# Mutating a nanobody against a MoaD/ThiS family protein

The target was a MoaD/ThiS family protein from a Thermoprotei archaeon: MRWGMPLRIRVRYLGVLRDYLGVFEDVLEFDDGDYSIKDVLEAIRDIRPKYRRIESMLPMVWVYLNGKQVLPLSKVKVSDGDEVALMPTLHEGG

The starting binder was a 124-residue nanobody: QVQLVESGGGLVQAGGSLKVSCAASGRTFFIGRMAWFRQAPGKEREFVSGIKRDGSTYYADSVKGRFTISRDNTKNTVSLQMDSLKPEDTAVYYCAARSRYRVVTPDSERLYYWGQGTQVTVSS

The two are predicted to dock like this:
Amino acid sequence: MRWGMPLRIRVRYLGVLRDYLGVFEDVLEFDDGDYSIKDVLEAIRDIRPKYRRIESMLPMVWVYLNGKQVLPLSKVKVSDGDEVALMPTLHEGG
Amino acid sequence: QVQLVESGGGLVQAGGSLKVSCAASGRTFFIGRMAWFRQAPGKEREFVSGIKRDGSTYYADSVKGRFTISRDNTKNTVSLQMDSLKPEDTAVYYCAARSRYRVVTPDSERLYYWGQGTQVTVSS
């Protein structure tokens, strides 16, 4: 029986996230279905408690999908092979 | 850290019906697909039926039309209603669950969770 093709998303941790987590990336595998940026971030928080902890201490974490900035709660769907980059900031932007 | 516990197995006459259930506990939000497998004495474990989180169902050819899988995401249970049972359905029935998502690493593959099984015996 075929299980369908999983989606693989590359997550990159930039700036202080990289140092705090001790890794610069994760490859996440999702079961088949439709997933958004919000879902990816929720999965990261579930899988990496340290990310959830540092995220709560930062003013903001910018999110980039394949280099293009998106809102963290975006319903934009991700596709197999997409890259999600997380860039923390020490200052709230406008 | 998902635990699966099957129940509802037993002895039933050929042509009869039986329902087996599987209760999941622990990080149940983490569960994606769930499935039933079975293993008869002297045989390899085989796929019986599966169900995705969205309710989509799958059946082995040998049980289509006779077995019905269902799941309750609020109770974190999956059930298999088995009708028109035959002696060849006699087996230990195992509940299985697959992760919704995971981190891919060189040492980490996809995670499957298995129950300990429940015996179903169909007599002539």
């Amino acid at each position: 029986m075929r299980w369908g093709m999983p989606l693989r998303i590359r997550v990159r941790y930039l700036g202080v996230l990289r140092d705090y987590l001790g890794v610069f990336e994760d490859v996440l595998e999702f079961d088949d279905g439709d997933y958004s940026i919000k879902d990816v971030l929720e999965a990261i928080r579930d899988i990496r408690p340290k990310y959830r902890r540092i995220e709560s201490m930062l003013p903001m974490v910018w999110v980039y999908l394949n280099g293009k900035q998106v809102l963290p709660l975006s319903k934009v769907k991700v596709s197999d092979g997409d890259e999600v980059a997380l860039m923390p900031t020490l200052h709230e932007g406008g | 850290q998902v635990q699966l516990v099957e129940s509802g197995g037993g002895l039933v006459q050929a042509g009869g019906s039986l329902k087996v259930s599987c209760a999941a506990s622990g990080r149940t939000f983490f569960i994606g697909r769930m499935a039933w497998f079975r293993q008869a004495p002297g045989k390899e474990r085989e796929f019986v039926s599966g169900i995705k989180r969205d309710g989509s169902t799958y059946y082995a050819d040998s049980v289509k039309g006779r077995f019905t899988i269902s799941r309750d995401n609020t109770k974190n249970t999956v059930s298999l209603q088995m009708d028109s049972l035959k002696p060849e359905d006699t087996a230990v029935y195992y509940c299985a669950a697959r992760s919704r998502y995971r981190v891919v690493t060189p040492d980490s593959e996809r995670l499957y969770y298995w129950g300990q099984g429940t015996q179903v015996t169909v007599s002539s």

All structures and outcomes here were computed, and no affinity was measured. Numbering is sequential along each chain, not by an antibody scheme.

The site included the target's N-terminal Met1 and Trp3, a strand from Asp26 to Phe30, the acidic loop after it, and a helix bearing Asp39, Glu42, Ala43, Asp46 and Ile47. The binder's CDR3 paired with the strand through backbone hydrogen bonds. Each mutant was compared with the reference, the best design so far, and mutations always refer to the binder.

Mutant 1. Y101I changed a CDR3 tyrosine that packed against target Phe30, Ala43, Asp46 and Ile47 and hydrogen-bonded to Asp46. It scored level with the reference and was not kept. Isoleucine touched only Phe30 and Ala43, suggesting that the hydrogen bond was dispensable.

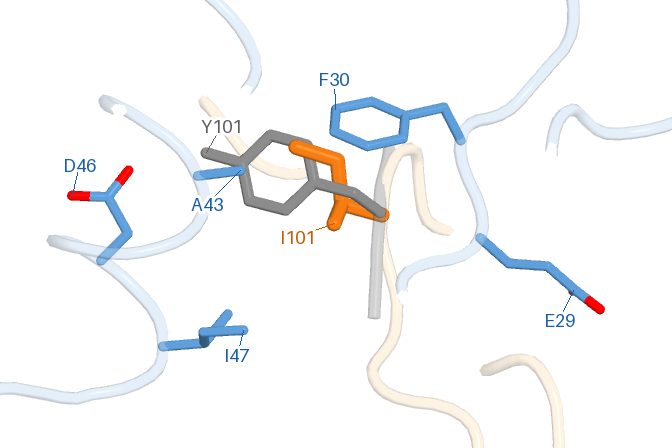
Y101I near target Phe30, Ala43, Asp46 and Ile47, with the old side chain gray, the new one orange and target residues blue. The close-ups each come from a single predicted structure, whose polar contacts are dashed; only those that persist from model to model count as bonds in the text.

Mutant 2. F29N+G32P altered CDR1, where Phe29 grazed target Asp46 and Gly32 grazed target Asp31. The pair was computed to be unfavorable, and no reliable pose emerged. Proline may have distorted the loop, or the aromatic ring may have been missed.

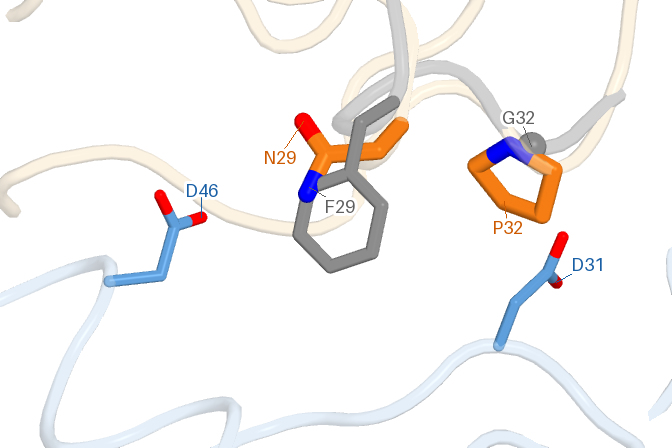
F29N+G32P laid onto the earlier design's pose, near target Asp31 and Asp46.

Mutant 3. Y101L again replaced the tyrosine lying between target Phe30 and the helix. Predicted binding was essentially unchanged. Leucine reached Phe30, Ala43 and Ile47, so an aliphatic side chain apparently served this hydrophobic patch as well as a ring.

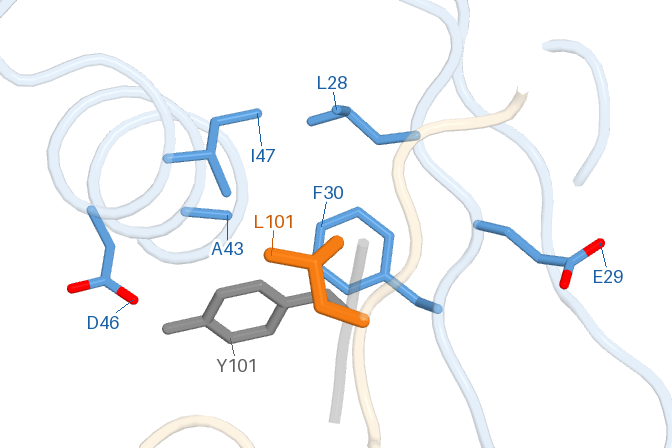
Y101L with target Phe30, Ala43, Asp46 and Ile47.

Mutant 4. R100F replaced a CDR3 arginine whose contact was a backbone hydrogen bond to target Asp31. The mutant outperformed the reference in silico and took its place. Phenylalanine kept that bond and packed against target Phe30 and Tyr35, probably covering aromatic surface that arginine had left unused. Binder Phe29 and Phe30 also gained contact with target Glu42, and binder Lys52 with target Trp3.

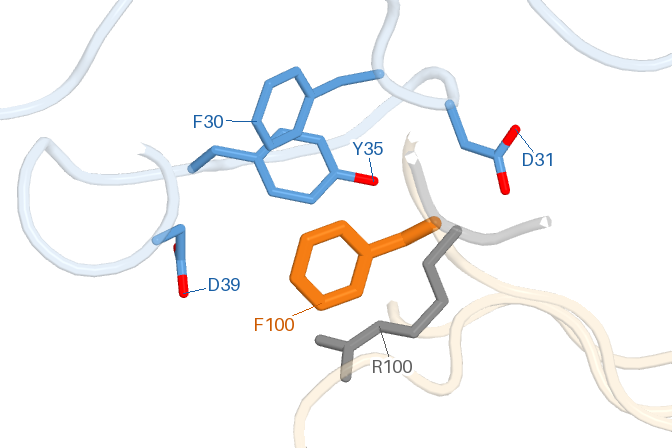
R100F with target Phe30, Asp31 and Tyr35.

Mutant 5. V103H changed a CDR3 valine resting on target Ile47. It scored about the same as the reference, which stayed. Histidine kept that contact and hydrogen-bonded to target Asp26, a gain perhaps offset by the cost of shedding water.

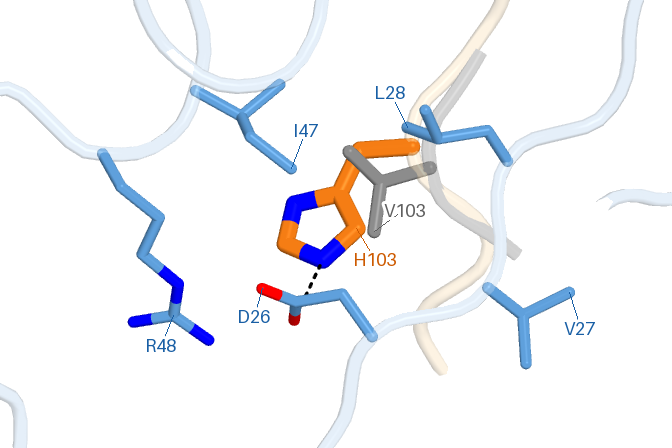
V103H with target Asp26 and Ile47.

Mutant 6. Y101S removed the ring that lay against target Phe30, Ala43, Asp46 and Ile47. This mutant was predicted to bind much more weakly, and could not be placed with confidence. Serine was presumably too small and polar to cover the patch.

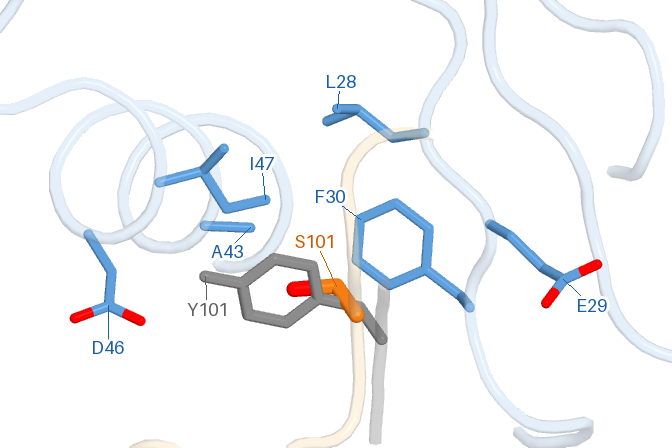
Y101S with target Phe30, Ala43, Asp46 and Ile47.

Mutant 7. R102Y replaced a CDR3 arginine that made a salt bridge and a backbone hydrogen bond with target Glu29, while lying near the like-charged target Arg8. The result was a computed tie, so arginine remained. Tyrosine kept the backbone bond and packing and hydrogen-bonded to Glu29, which, with less repulsion from Arg8, may have offset the lost salt bridge.

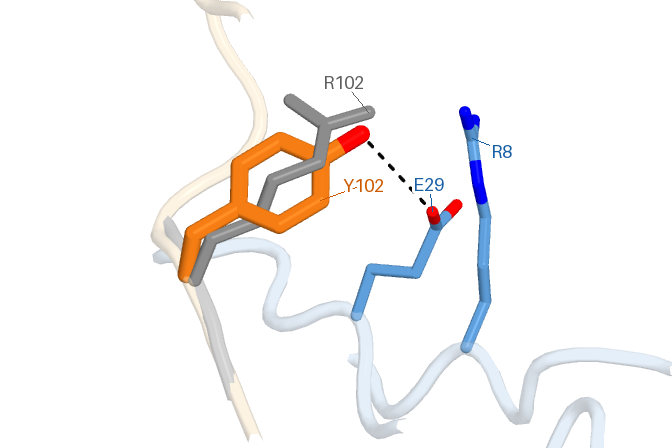
R102Y with target Arg8 and Glu29.

Mutant 8. F100Y+R102H changed the ring on target Phe30 and Tyr35 together with the arginine paired with target Glu29. It performed on a par with the reference in silico, and neither mutation was kept. Tyr100 reproduced the phenylalanine's contacts, while His102 retained packing and the backbone bond to Glu29 without a salt bridge.

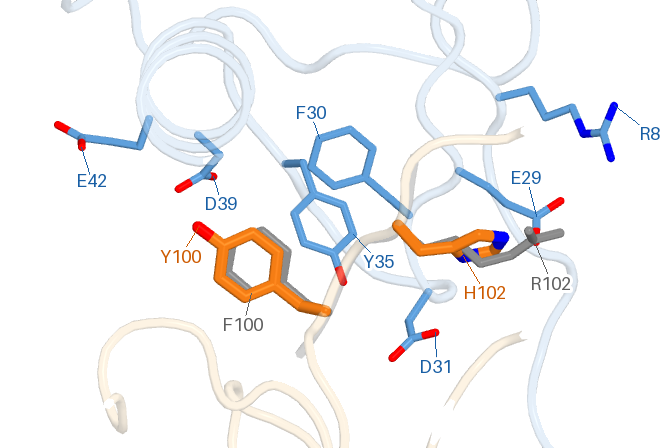
F100Y+R102H with target Arg8, Glu29, Phe30, Asp31 and Tyr35.

Mutant 9. Y58S shortened a CDR2 residue that packed against target Met1 and Trp3. The prediction hardly moved, and tyrosine stayed. Serine only brushed Trp3, so this packing seemed to contribute little.

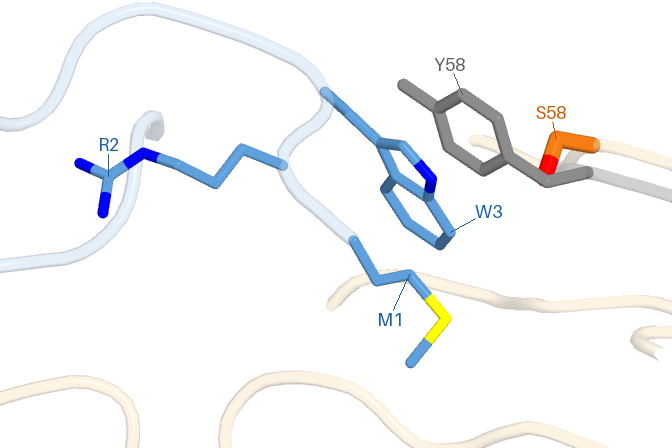
Y58S with target Met1 and Trp3.

Mutant 10. F29D+F30H replaced two CDR1 rings, both touching target Glu42, with binder Phe30 also on target Asp46. The mutant scored below the reference. Asp29 made no lasting contact, His30 touched only Asp46, and the salt bridge from binder Arg53 to target Asp39 was among the losses elsewhere. A carboxylate beside an acidic helix was a plausible cause, though neither mutation was tested alone.

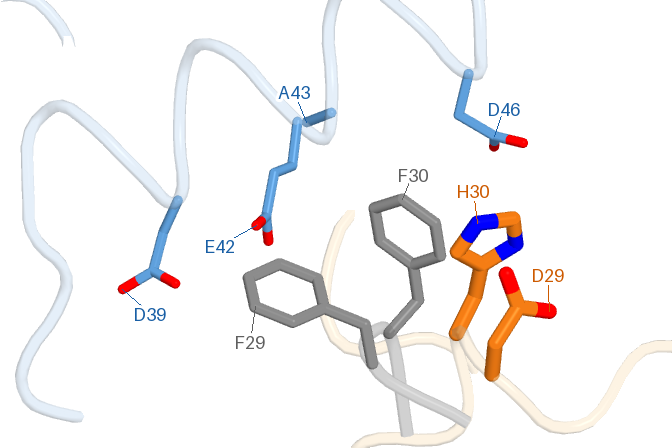
F29D+F30H with target Asp39, Glu42 and Asp46.

Mutant 11. Y101N returned to the tyrosine on target Phe30, Ala43, Asp46 and Ile47. It was computed to be strongly unfavorable and yielded no dependable pose. Asparagine is close to leucine in size, so the series suggested that this position needed hydrophobic character as well as bulk.

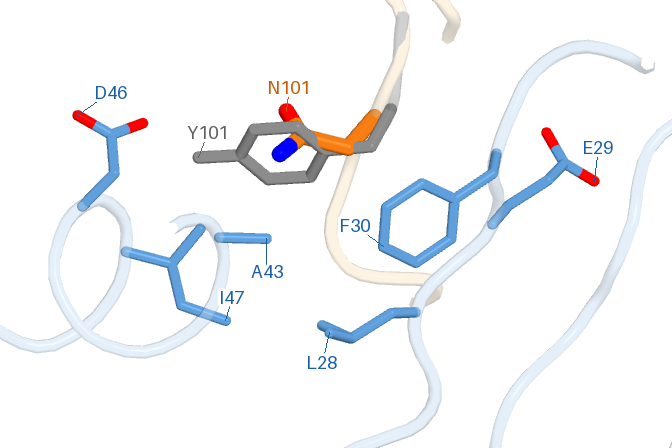
Y101N with target Phe30, Ala43, Asp46 and Ile47.

Mutant 12. R33M+S99Y changed CDR1 Arg33, which packed on target Trp3 and formed a salt bridge with target Asp31, and CDR3 Ser99, which barely reached Asp31. Predicted to bind more tightly, this mutant became the reference. Met33 packed against target Met1 and Trp3, while Tyr99 still only skimmed Asp31. Binder Phe30 gained target Ala43 and binder Arg98 gained Trp3, although binder Lys52 lost its salt bridge to target Asp32. Better nonpolar packing at the target's N-terminus may have helped, but the credit belonged to the pair.

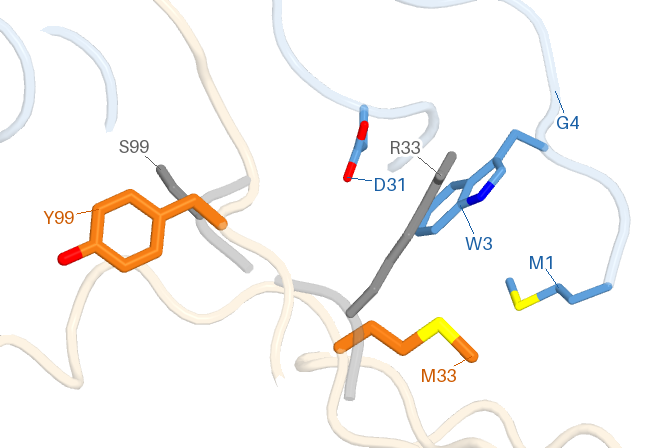
R33M+S99Y with target Met1, Trp3 and Asp31.

Mutant 13. R27P removed a CDR1 arginine that formed a salt bridge with target Asp46. It scored neither clearly above nor below the reference and was set aside. Proline had no persistent target contact, implying that the bridge was worth little.

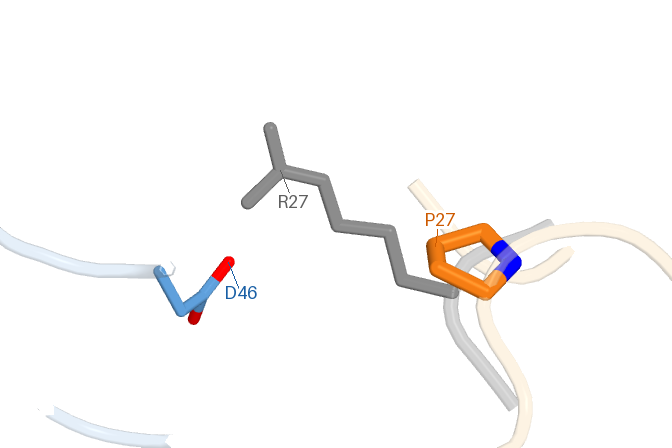
R27P with target Asp46.

Mutant 14. V104I enlarged a CDR3 valine that packed against target Arg8, Val27, Leu28 and Glu29 and bonded to the Val27 backbone. The mutant underperformed by a wide margin in silico. Isoleucine kept everything except the Leu28 contact, which binder Val103 picked up. A tight fit against the strand was possible, but the contacts did not explain so large a drop.

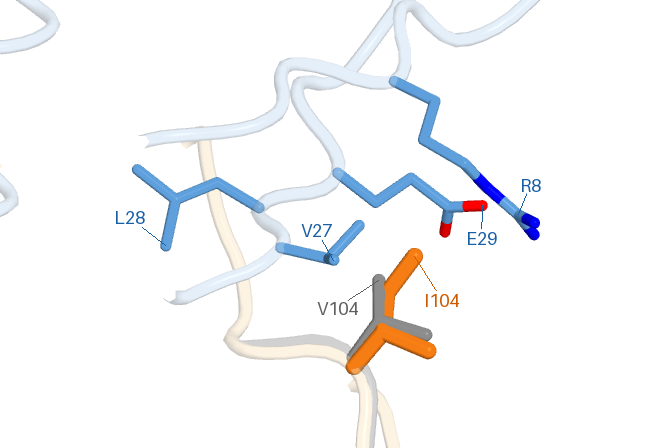
V104I with target Arg8, Val27, Leu28 and Glu29.

Mutant 15. R102H, now alone, replaced the arginine paired with target Glu29 near target Arg8. It was predicted to bind more weakly. Histidine kept the backbone bond and packing but lost the salt bridge, and binder Met33 lost contact with target Met1. Since tyrosine was tolerated here, as was histidine in mutant 8, the cost probably depended on the surrounding residues and not on charge alone.

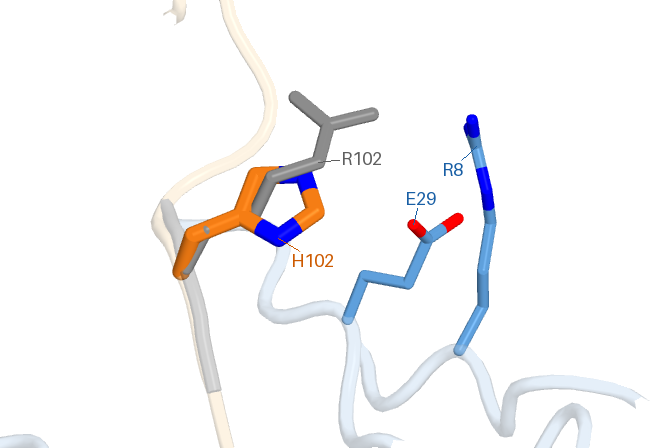
R102H with target Arg8 and Glu29.

Mutant 16. R110K exchanged a CDR3 arginine that formed salt bridges with target Glu29 and Asp31. It scored far below the reference. Lysine retained the charge but held no stable target contact, suggesting that spanning these carboxylates took arginine's longer reach and broad guanidinium group.

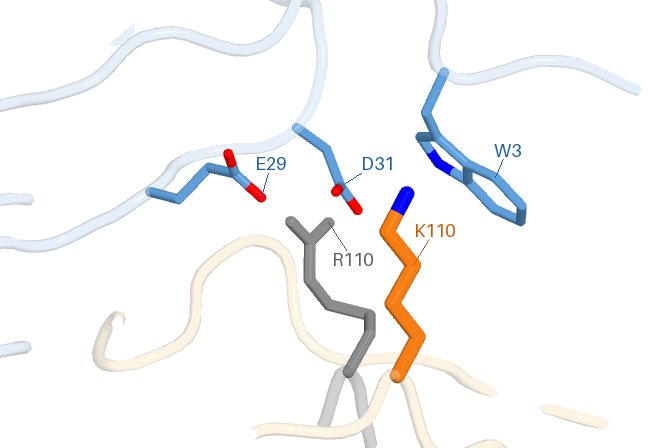
R110K with target Glu29 and Asp31.

Mutant 17. F29Y added a hydroxyl to the CDR1 ring resting on target Glu42. The mutation was computed to be favorable and was carried forward. Tyrosine kept the packing and added a hydrogen bond to target Asp39, the likely source of the gain.

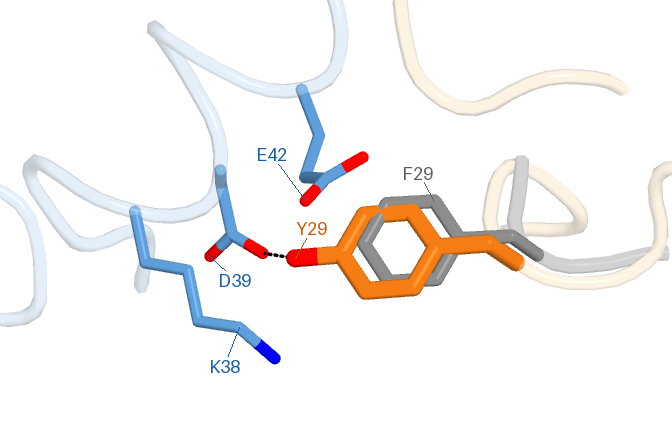
F29Y with target Asp39 and Glu42.

Mutant 18. R110N put a short, neutral side chain in place of the arginine bridging target Glu29 and Asp31. The mutant underperformed the reference in silico. Asparagine made no sustained contact, again pointing to a need for arginine. Binder Arg102 formed a new salt bridge with Asp31, which perhaps softened the loss.

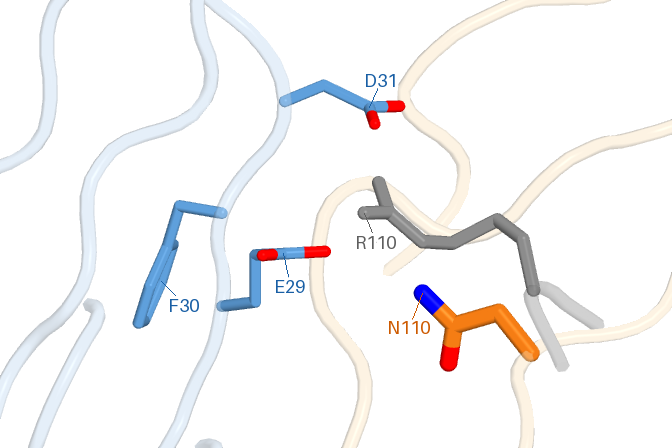
R110N with target Glu29, Phe30 and Asp31.

The best design was mutant 17, carrying F29Y+R33M+S99Y+R100F: QVQLVESGGGLVQAGGSLKVSCAASGRTYFIGMMAWFRQAPGKEREFVSGIKRDGSTYYADSVKGRFTISRDNTKNTVSLQMDSLKPEDTAVYYCAARYFYRVVTPDSERLYYWGQGTQVTVSS

It scored far above the starting nanobody, although its predicted interface was only moderately confident.

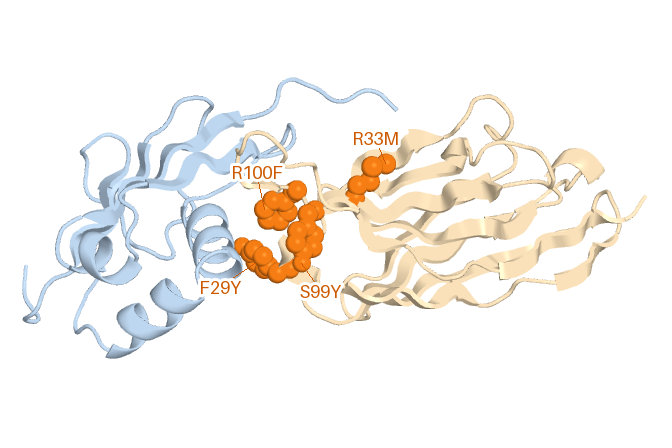
The final complex, with the target pale blue, the binder pale orange and side chains that differ from the start as orange spheres.

For this target, the predictions favored a CDR3 paired with the exposed strand and flanked by hydrophobic side chains. Binder position 100 suited an aromatic ring against target Phe30 and Tyr35, and position 101 needed a sizeable hydrophobe (Tyr, Leu or Ile) against target Phe30 and Ala43. Valine was preferred at 104, and arginine at 110 beside target Glu29 and Asp31. In CDR1, the predictions favored Tyr29 reaching target Asp39, and Met33 on target Met1 and Trp3 when combined with Tyr99. Binder positions 27, 58 and 103 tolerated the mutations tried, while 102 accepted tyrosine but was less reliable with histidine.

The predictions argued against small polar residues at 101, isoleucine at 104, lysine or asparagine at 110, and the CDR1 pairs that removed the ring at 29. Although the site was acidic, positive charge alone was a poor guide: two arginines were replaced on the way to the best design, while Arg110 could not be replaced even by lysine without a large predicted loss.